# Edits to a minibinder against a Burkholderiales N-acetyltransferase

The target was an N-acetyltransferase from Burkholderiales.

Target sequence: MEVTDNPQRQQFELRLDGQVAAIAQYRLQGDTIYFTHTEVQPGHEGQGLGSKIAKGALDNVKGRNLQVVAQCEFIAGYIAKHPEYGALLVK

Starting minibinder: QIVVYPPVREEEDDEVWYEYTLRITVDGVSYGFLLLVKPDISSVDMSRRTSDGVLFVRADFRDGRITGIDVERRR

All structures and effects on binding described here were computed predictions, presumably reasonable guesses but not measurements.

## Trial 1: R48N

R48N, in the binder's fifth strand, was predicted to be harmless. The arginine had formed a salt bridge with target E39, and had both leaned on and hydrogen-bonded to target H37. Asparagine kept the interactions with H37 and gave up the salt bridge, which suggested that the charge pair contributed little. With nothing gained, the starting design remained the running best.

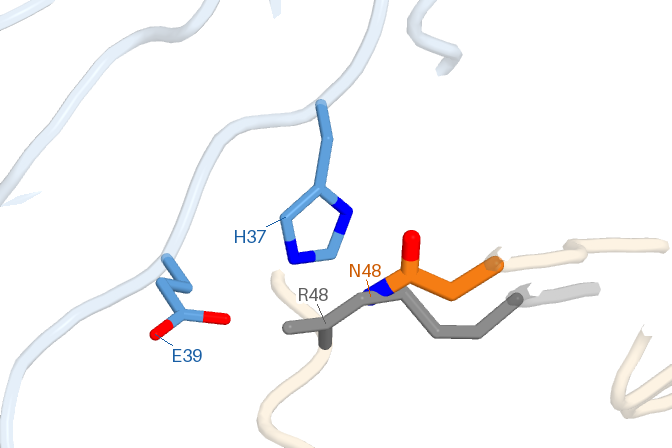
R48N beside target H37 and E39, with the old side chain in gray, the new one in orange and target residues in blue. In every panel, a dashed line is a polar contact in that particular model; the text goes by what most predictions agree on, which may be fewer bonds.

## Trial 2: R23Q

Computed binding went down with R23Q, in the third strand, and the edit was dropped. Arginine had hydrogen-bonded to the backbone of target V40, rested against P42 and formed a salt bridge with E45. The shorter, uncharged glutamine held no lasting contact with the target. A new contact between binder V8 and target G46 did not compensate.

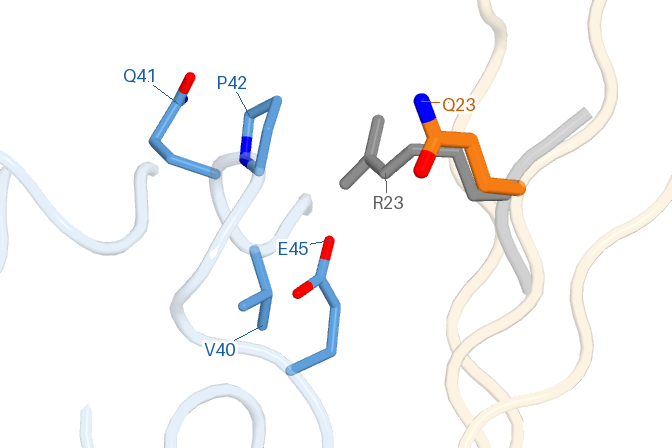
R23Q with target V40, Q41, P42 and E45.

## Trial 3: R48A

R48A left computed binding about where it had been and was not kept. Alanine only grazed target H37, losing both the hydrogen bond to it and the salt bridge with E39. Elsewhere, binder T21 gained packing against target V40 and a hydrogen bond to the G46 backbone, while binder R23 gained one to the backbone of target Q41. Either these offset the loss or the arginine had mattered little.

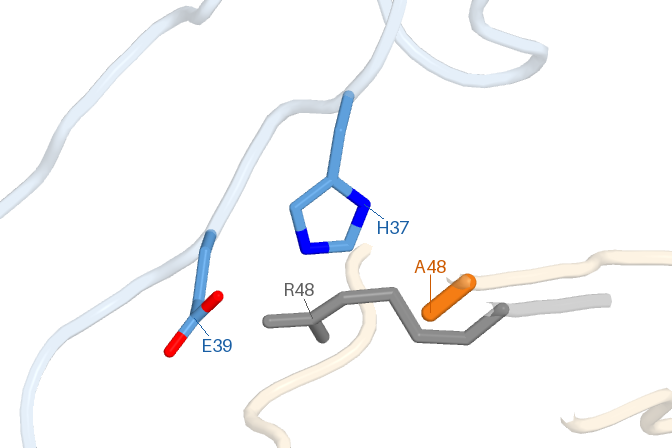
R48A with target H37 and E39.

## Trial 4: E19L

E19L, in the third strand, was predicted to impair binding severely and was discarded. The glutamate had lain against target G48, G50 and F74, hydrogen-bonding to the backbone of G50 and S51 and to the S51 side chain. G50 and S51 sat at the start of a helix, where exposed backbone NH groups generally welcome a carboxylate. Leucine could accept no such bonds, which probably explained why the binder could no longer be placed reliably on the target.

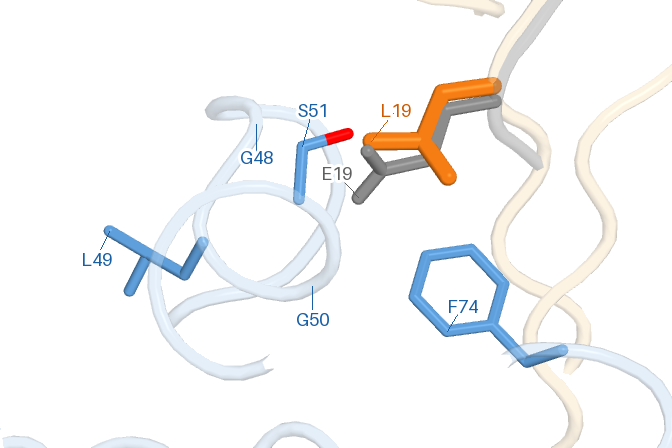
E19L with target G48, L49, G50, S51 and F74.

## Trial 5: R23N

R23N was predicted to be harmful and was not adopted. Like glutamine, asparagine failed to replace the arginine's hold on target V40, P42 and E45. Binder V8 again met target G46, and this time the salt bridge from binder E10 to target K81 also disappeared. Together, the amide variants suggested that this position needed arginine's reach, its charge or both.

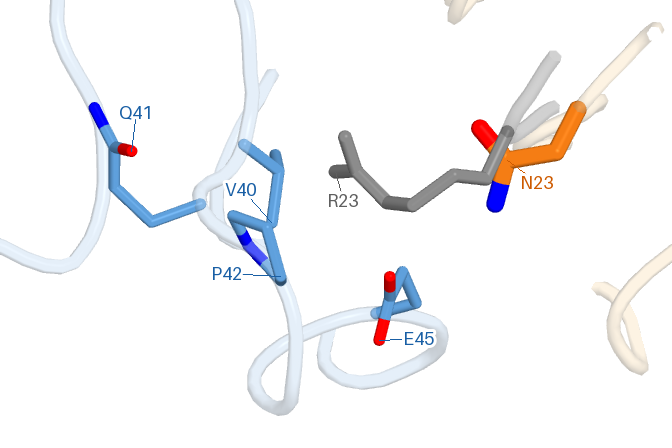
R23N with target V40, Q41, P42 and E45.

## Trial 6: L34A

In the fourth strand, L34A made no appreciable difference to computed binding. Leucine had touched target T38, E39, V40, G50 and F74, whereas alanine reached only F74. Meanwhile, binder W17 gained contact with target A80, and the backbone of binder G32 hydrogen-bonded to target H37. These gains may have balanced the lost packing. The starting design stayed the running best.

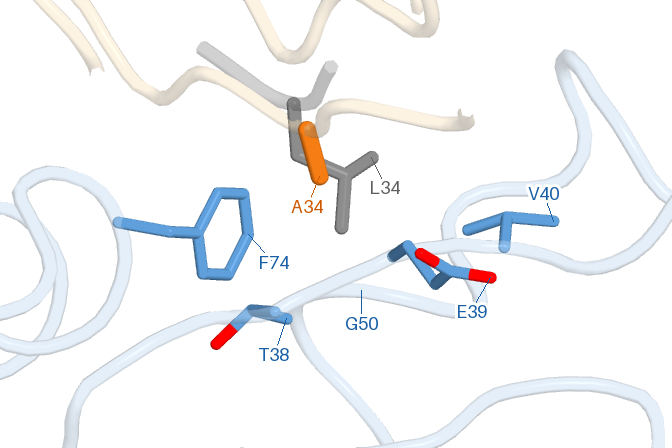
L34A with target T38, E39, V40, G50 and F74.

## Trial 7: E19Q

E19Q was predicted to diminish binding and was set aside. Glutamine still lay against target G48 and F74 and bonded to the G50 backbone, but it lost the packing against G50 and all hydrogen bonding to S51. Since glutamine is nearly the same size as glutamate, the result pointed to the charged carboxylate as the feature that suited the start of this helix.

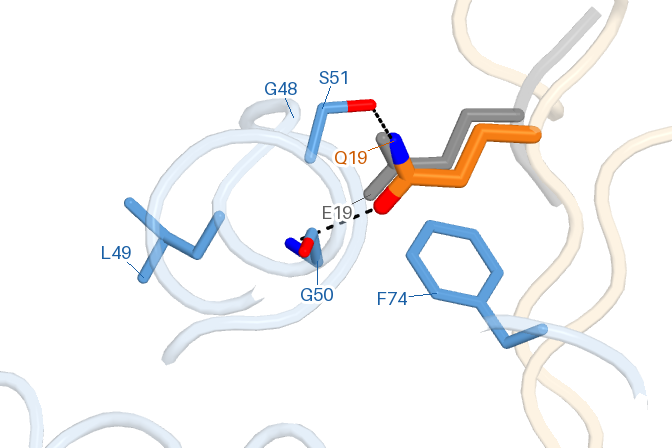
E19Q with target G48, L49, G50, S51 and F74.

## Trial 8: R48K

R48K was predicted to be harmless but no help, so the running best did not change. Lysine stayed against target H37 without hydrogen-bonding to it and, despite its positive charge, formed no salt bridge with E39. In the starting design, the arginine's polar contacts again appeared dispensable.

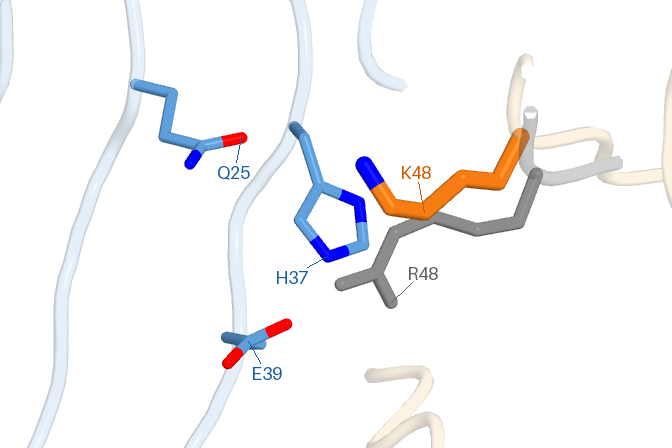
R48K with target Q25, H37 and E39.

## Trial 9: Y5N

With Y5N, in a binder loop, computed binding went down, and tyrosine was retained. Both side chains touched target E45, but other contacts shifted. Binder R23 lost its hydrogen bond to the backbone of target V40, binder L34 lost contact with target E39, and binder V8 picked up target G46. The aromatic ring may therefore have helped to seat the neighbouring parts of the interface.

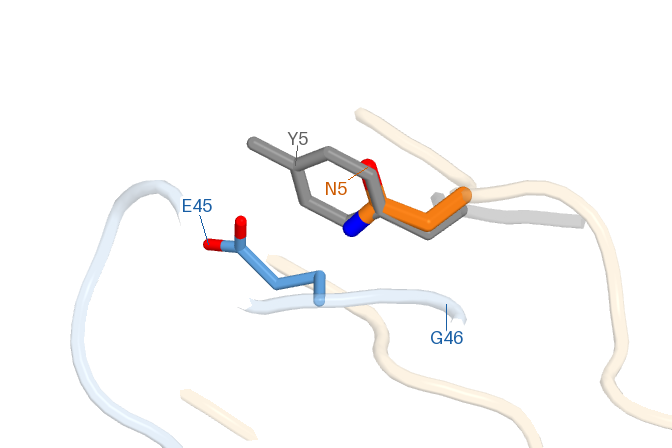
Y5N with target E45 and G46.

## Trial 10: P6N

P6N, at the next loop position, was predicted to be neutral and was not carried forward. Proline and asparagine alike only brushed target G46. The position seemed peripheral, with no evident need for proline's rigidity.

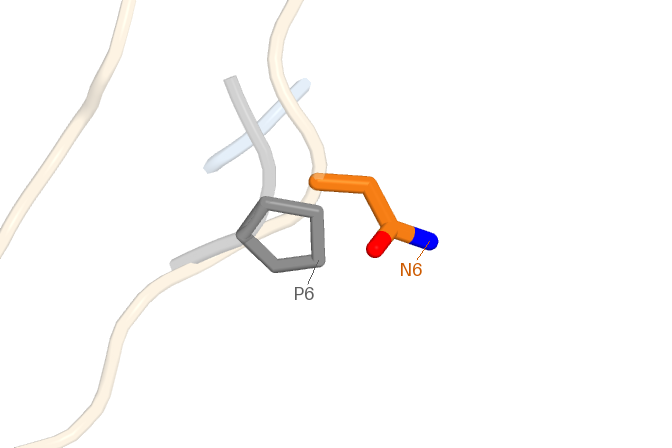
P6N, with no target residue near enough to be drawn.

## Trial 11: M46G

Computed binding held roughly steady with M46G, in the fifth strand. Neither methionine nor glycine engaged the target consistently, which probably explained why a whole side chain could be removed. Binder L36 gained contact with target G77 without evident benefit, and the edit was not kept.

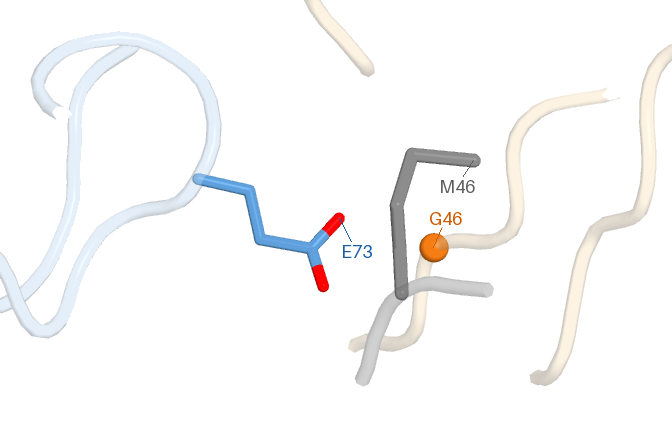
M46G with target E73.

## Trial 12: E19S

E19S was predicted to impair binding, leaving the starting design as the running best. Where glutamate had anchored the binder at target G50 and S51, serine yielded no dependable bound arrangement from which to read contacts. Its hydroxyl could in principle form hydrogen bonds, but it was uncharged and presumably too close to the binder's backbone to reach the helix.

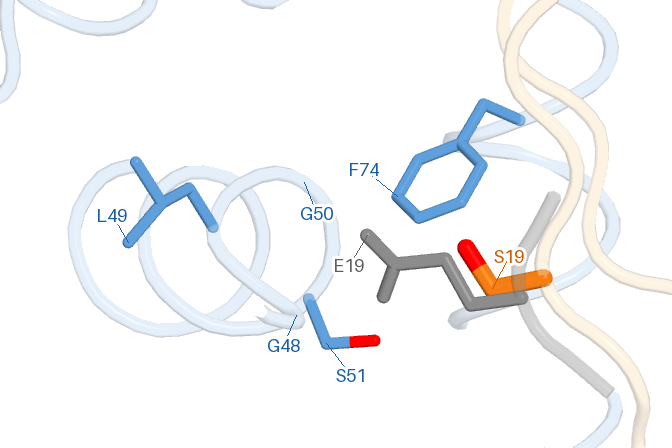
E19S with target G48, L49, G50, S51 and F74.

## Trial 13: T21D

T21D, in the third strand, was predicted to improve binding and entered the running best. Threonine had touched only target E45. Aspartate kept that contact, added packing against V40 and hydrogen-bonded to the backbone of G46. Although an acid beside E45 might have been repelled, the carboxylate apparently found a suitable partner in the loop's exposed backbone. Similar contacts had arisen with threonine in trial 3 without a net gain, so their presence alone may not have been the whole explanation.

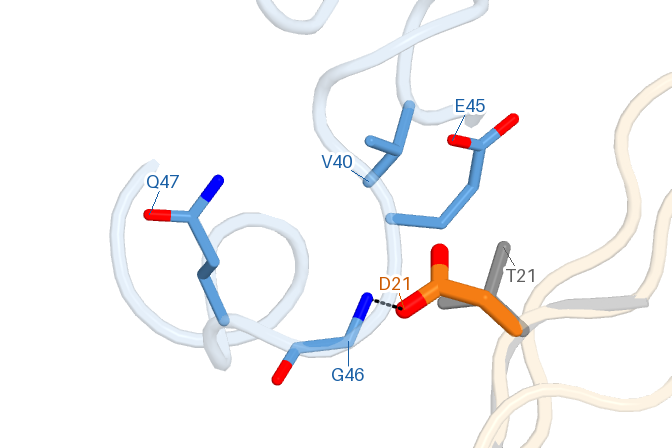
T21D with target V40, E45, G46 and Q47.

## Trial 14: L34A

Made on the design carrying T21D, L34A was predicted to boost binding, and the running best became T21D+L34A. Alanine gave up leucine's contacts with target E39, V40 and G50 but stayed against T38 and F74, and its backbone now hydrogen-bonded to that of T38. The backbone of binder G32 bonded to target H37, binder F33 settled against the same histidine, and binder V44 met target E73.

The smaller side chain seemed to let the fourth strand approach and pair with the target's strand. Because the same edit had been neutral in trial 6, its predicted benefit depended on binder D21.

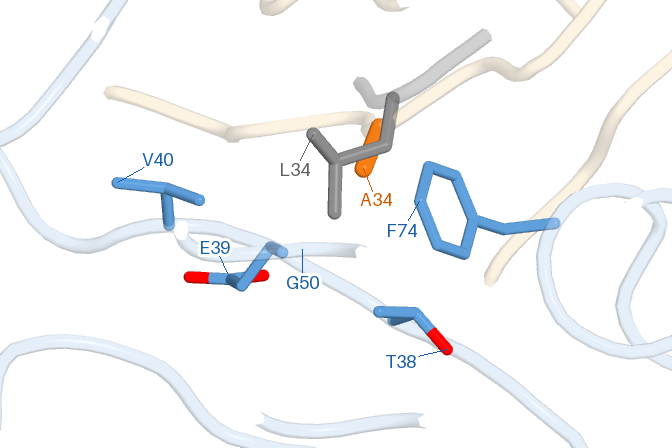
L34A with target T38, E39, V40, G50 and F74.

## Trial 15: L36Y

L36Y, farther along the fourth strand, was predicted to be harmful and was dropped. Leucine had rested on the target helix at F74 and Y78, and tyrosine extended this to G77 and K81. The backbones of binder E12 and E15 gained hydrogen bonds to target K81, and binder W17 reached target G77, but the salt bridge between binder E10 and target K81 was lost. The larger ring may have forced a less favorable arrangement around K81, although the contacts did not settle the cause.

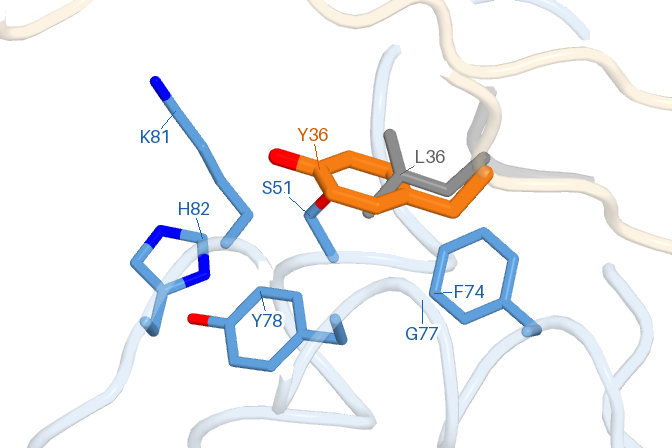
L36Y with target S51, F74, G77, Y78, K81 and H82.

## Trial 16: L35R

Computed binding went down with L35R, in the same strand, so T21D+L34A remained the running best. Leucine had scarcely reached target F74, while arginine lay against target E73 and formed a salt bridge with it. However, binder G32 and F33 lost their contacts with target H37, and binder A34 lost its backbone bond to target T38. The new charge pair apparently came at the cost of a more valuable strand pairing.

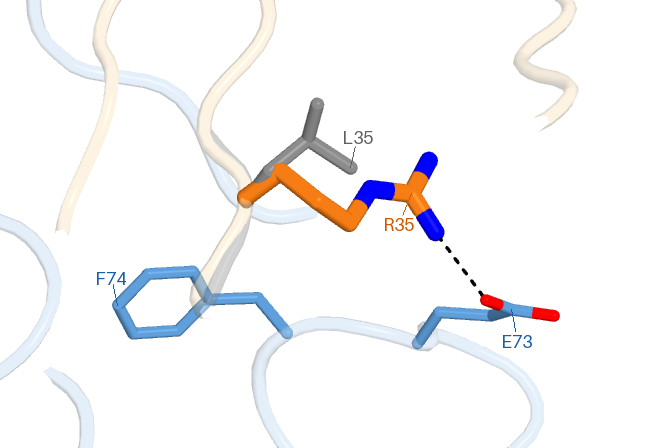
L35R with target E73 and F74.

## Trial 17: I41T

I41T, in a binder loop, was predicted to be harmless and was not retained. Neither isoleucine nor the smaller, more polar threonine made persistent contact with the target, consistent with a position outside the interface.

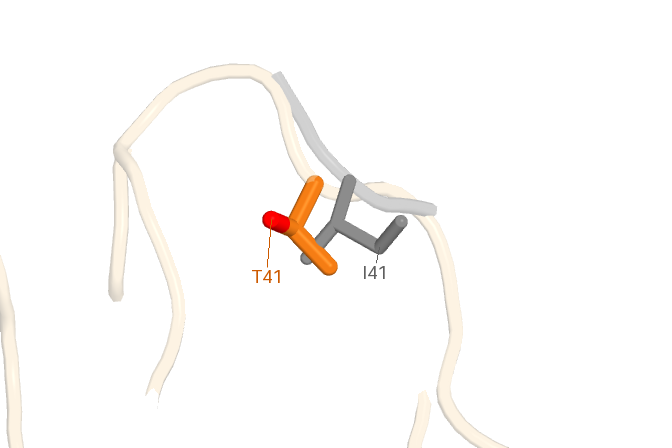
I41T, with no target residue close enough to be shown.

## Trial 18: R48K

Added to T21D+L34A, R48K was predicted to be helpful and was kept. As in trial 8, lysine stayed against target H37 while losing arginine's hydrogen bond to it and the salt bridge with E39. This time it also hydrogen-bonded to target Q25. The earlier edits had perhaps seated the binder so that the lysine's amino group could reach this new partner.

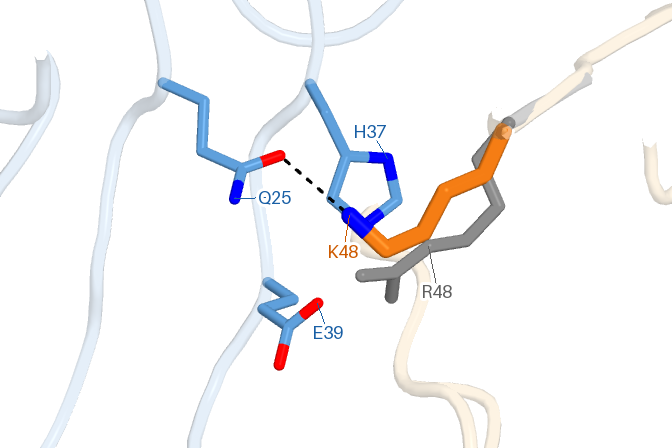
R48K with target Q25, H37 and E39.

## The design with T21D+L34A+R48K

The best design overall carried T21D+L34A+R48K. Its computed binding was far better than that of the starting design, and its interface was modelled with confidence.

Final sequence: QIVVYPPVREEEDDEVWYEYDLRITVDGVSYGFALLVKPDISSVDMSKRTSDGVLFVRADFRDGRITGIDVERRR

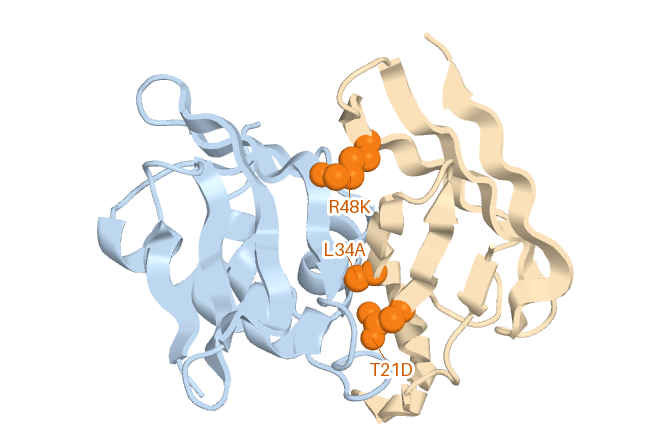
The whole final complex, with the target in pale blue, the binder in pale orange and the side chains changed by T21D+L34A+R48K as orange spheres.

## What the predictions favored against this target

The predictions favored a row of charged side chains on the binder's third strand, each bonding to the target's backbone. Position 19 called for glutamate at the start of the helix bearing target G50 and S51, where glutamine and serine lowered computed binding and leucine lowered it sharply. Position 21 did better with aspartate, directed at target G46. Position 23 favored a long, positive arginine spanning target V40, P42 and E45 over shorter, neutral amides.

On the fourth strand, close approach appeared to matter more than bulk. With binder D21 present, alanine at position 34 accompanied backbone pairing with target T38, and leucine at position 36 suited target F74 and Y78 better than tyrosine did. Binder Y5 was preferable to asparagine beside target E45. Binder E10 and W17 also engaged target K81, though neither was edited. Position 48 tolerated several side chains in the starting design and favored lysine over arginine once T21D+L34A was in place. Positions 6, 41 and 46 were indifferent to the edits tried.

The predictions argued against replacing binder E19 or R23, crowding position 36, or trading backbone pairing for a salt bridge at position 35. They also favored revisiting neutral edits after the interface had changed, since both L34A and R48K raised computed binding only in a later setting.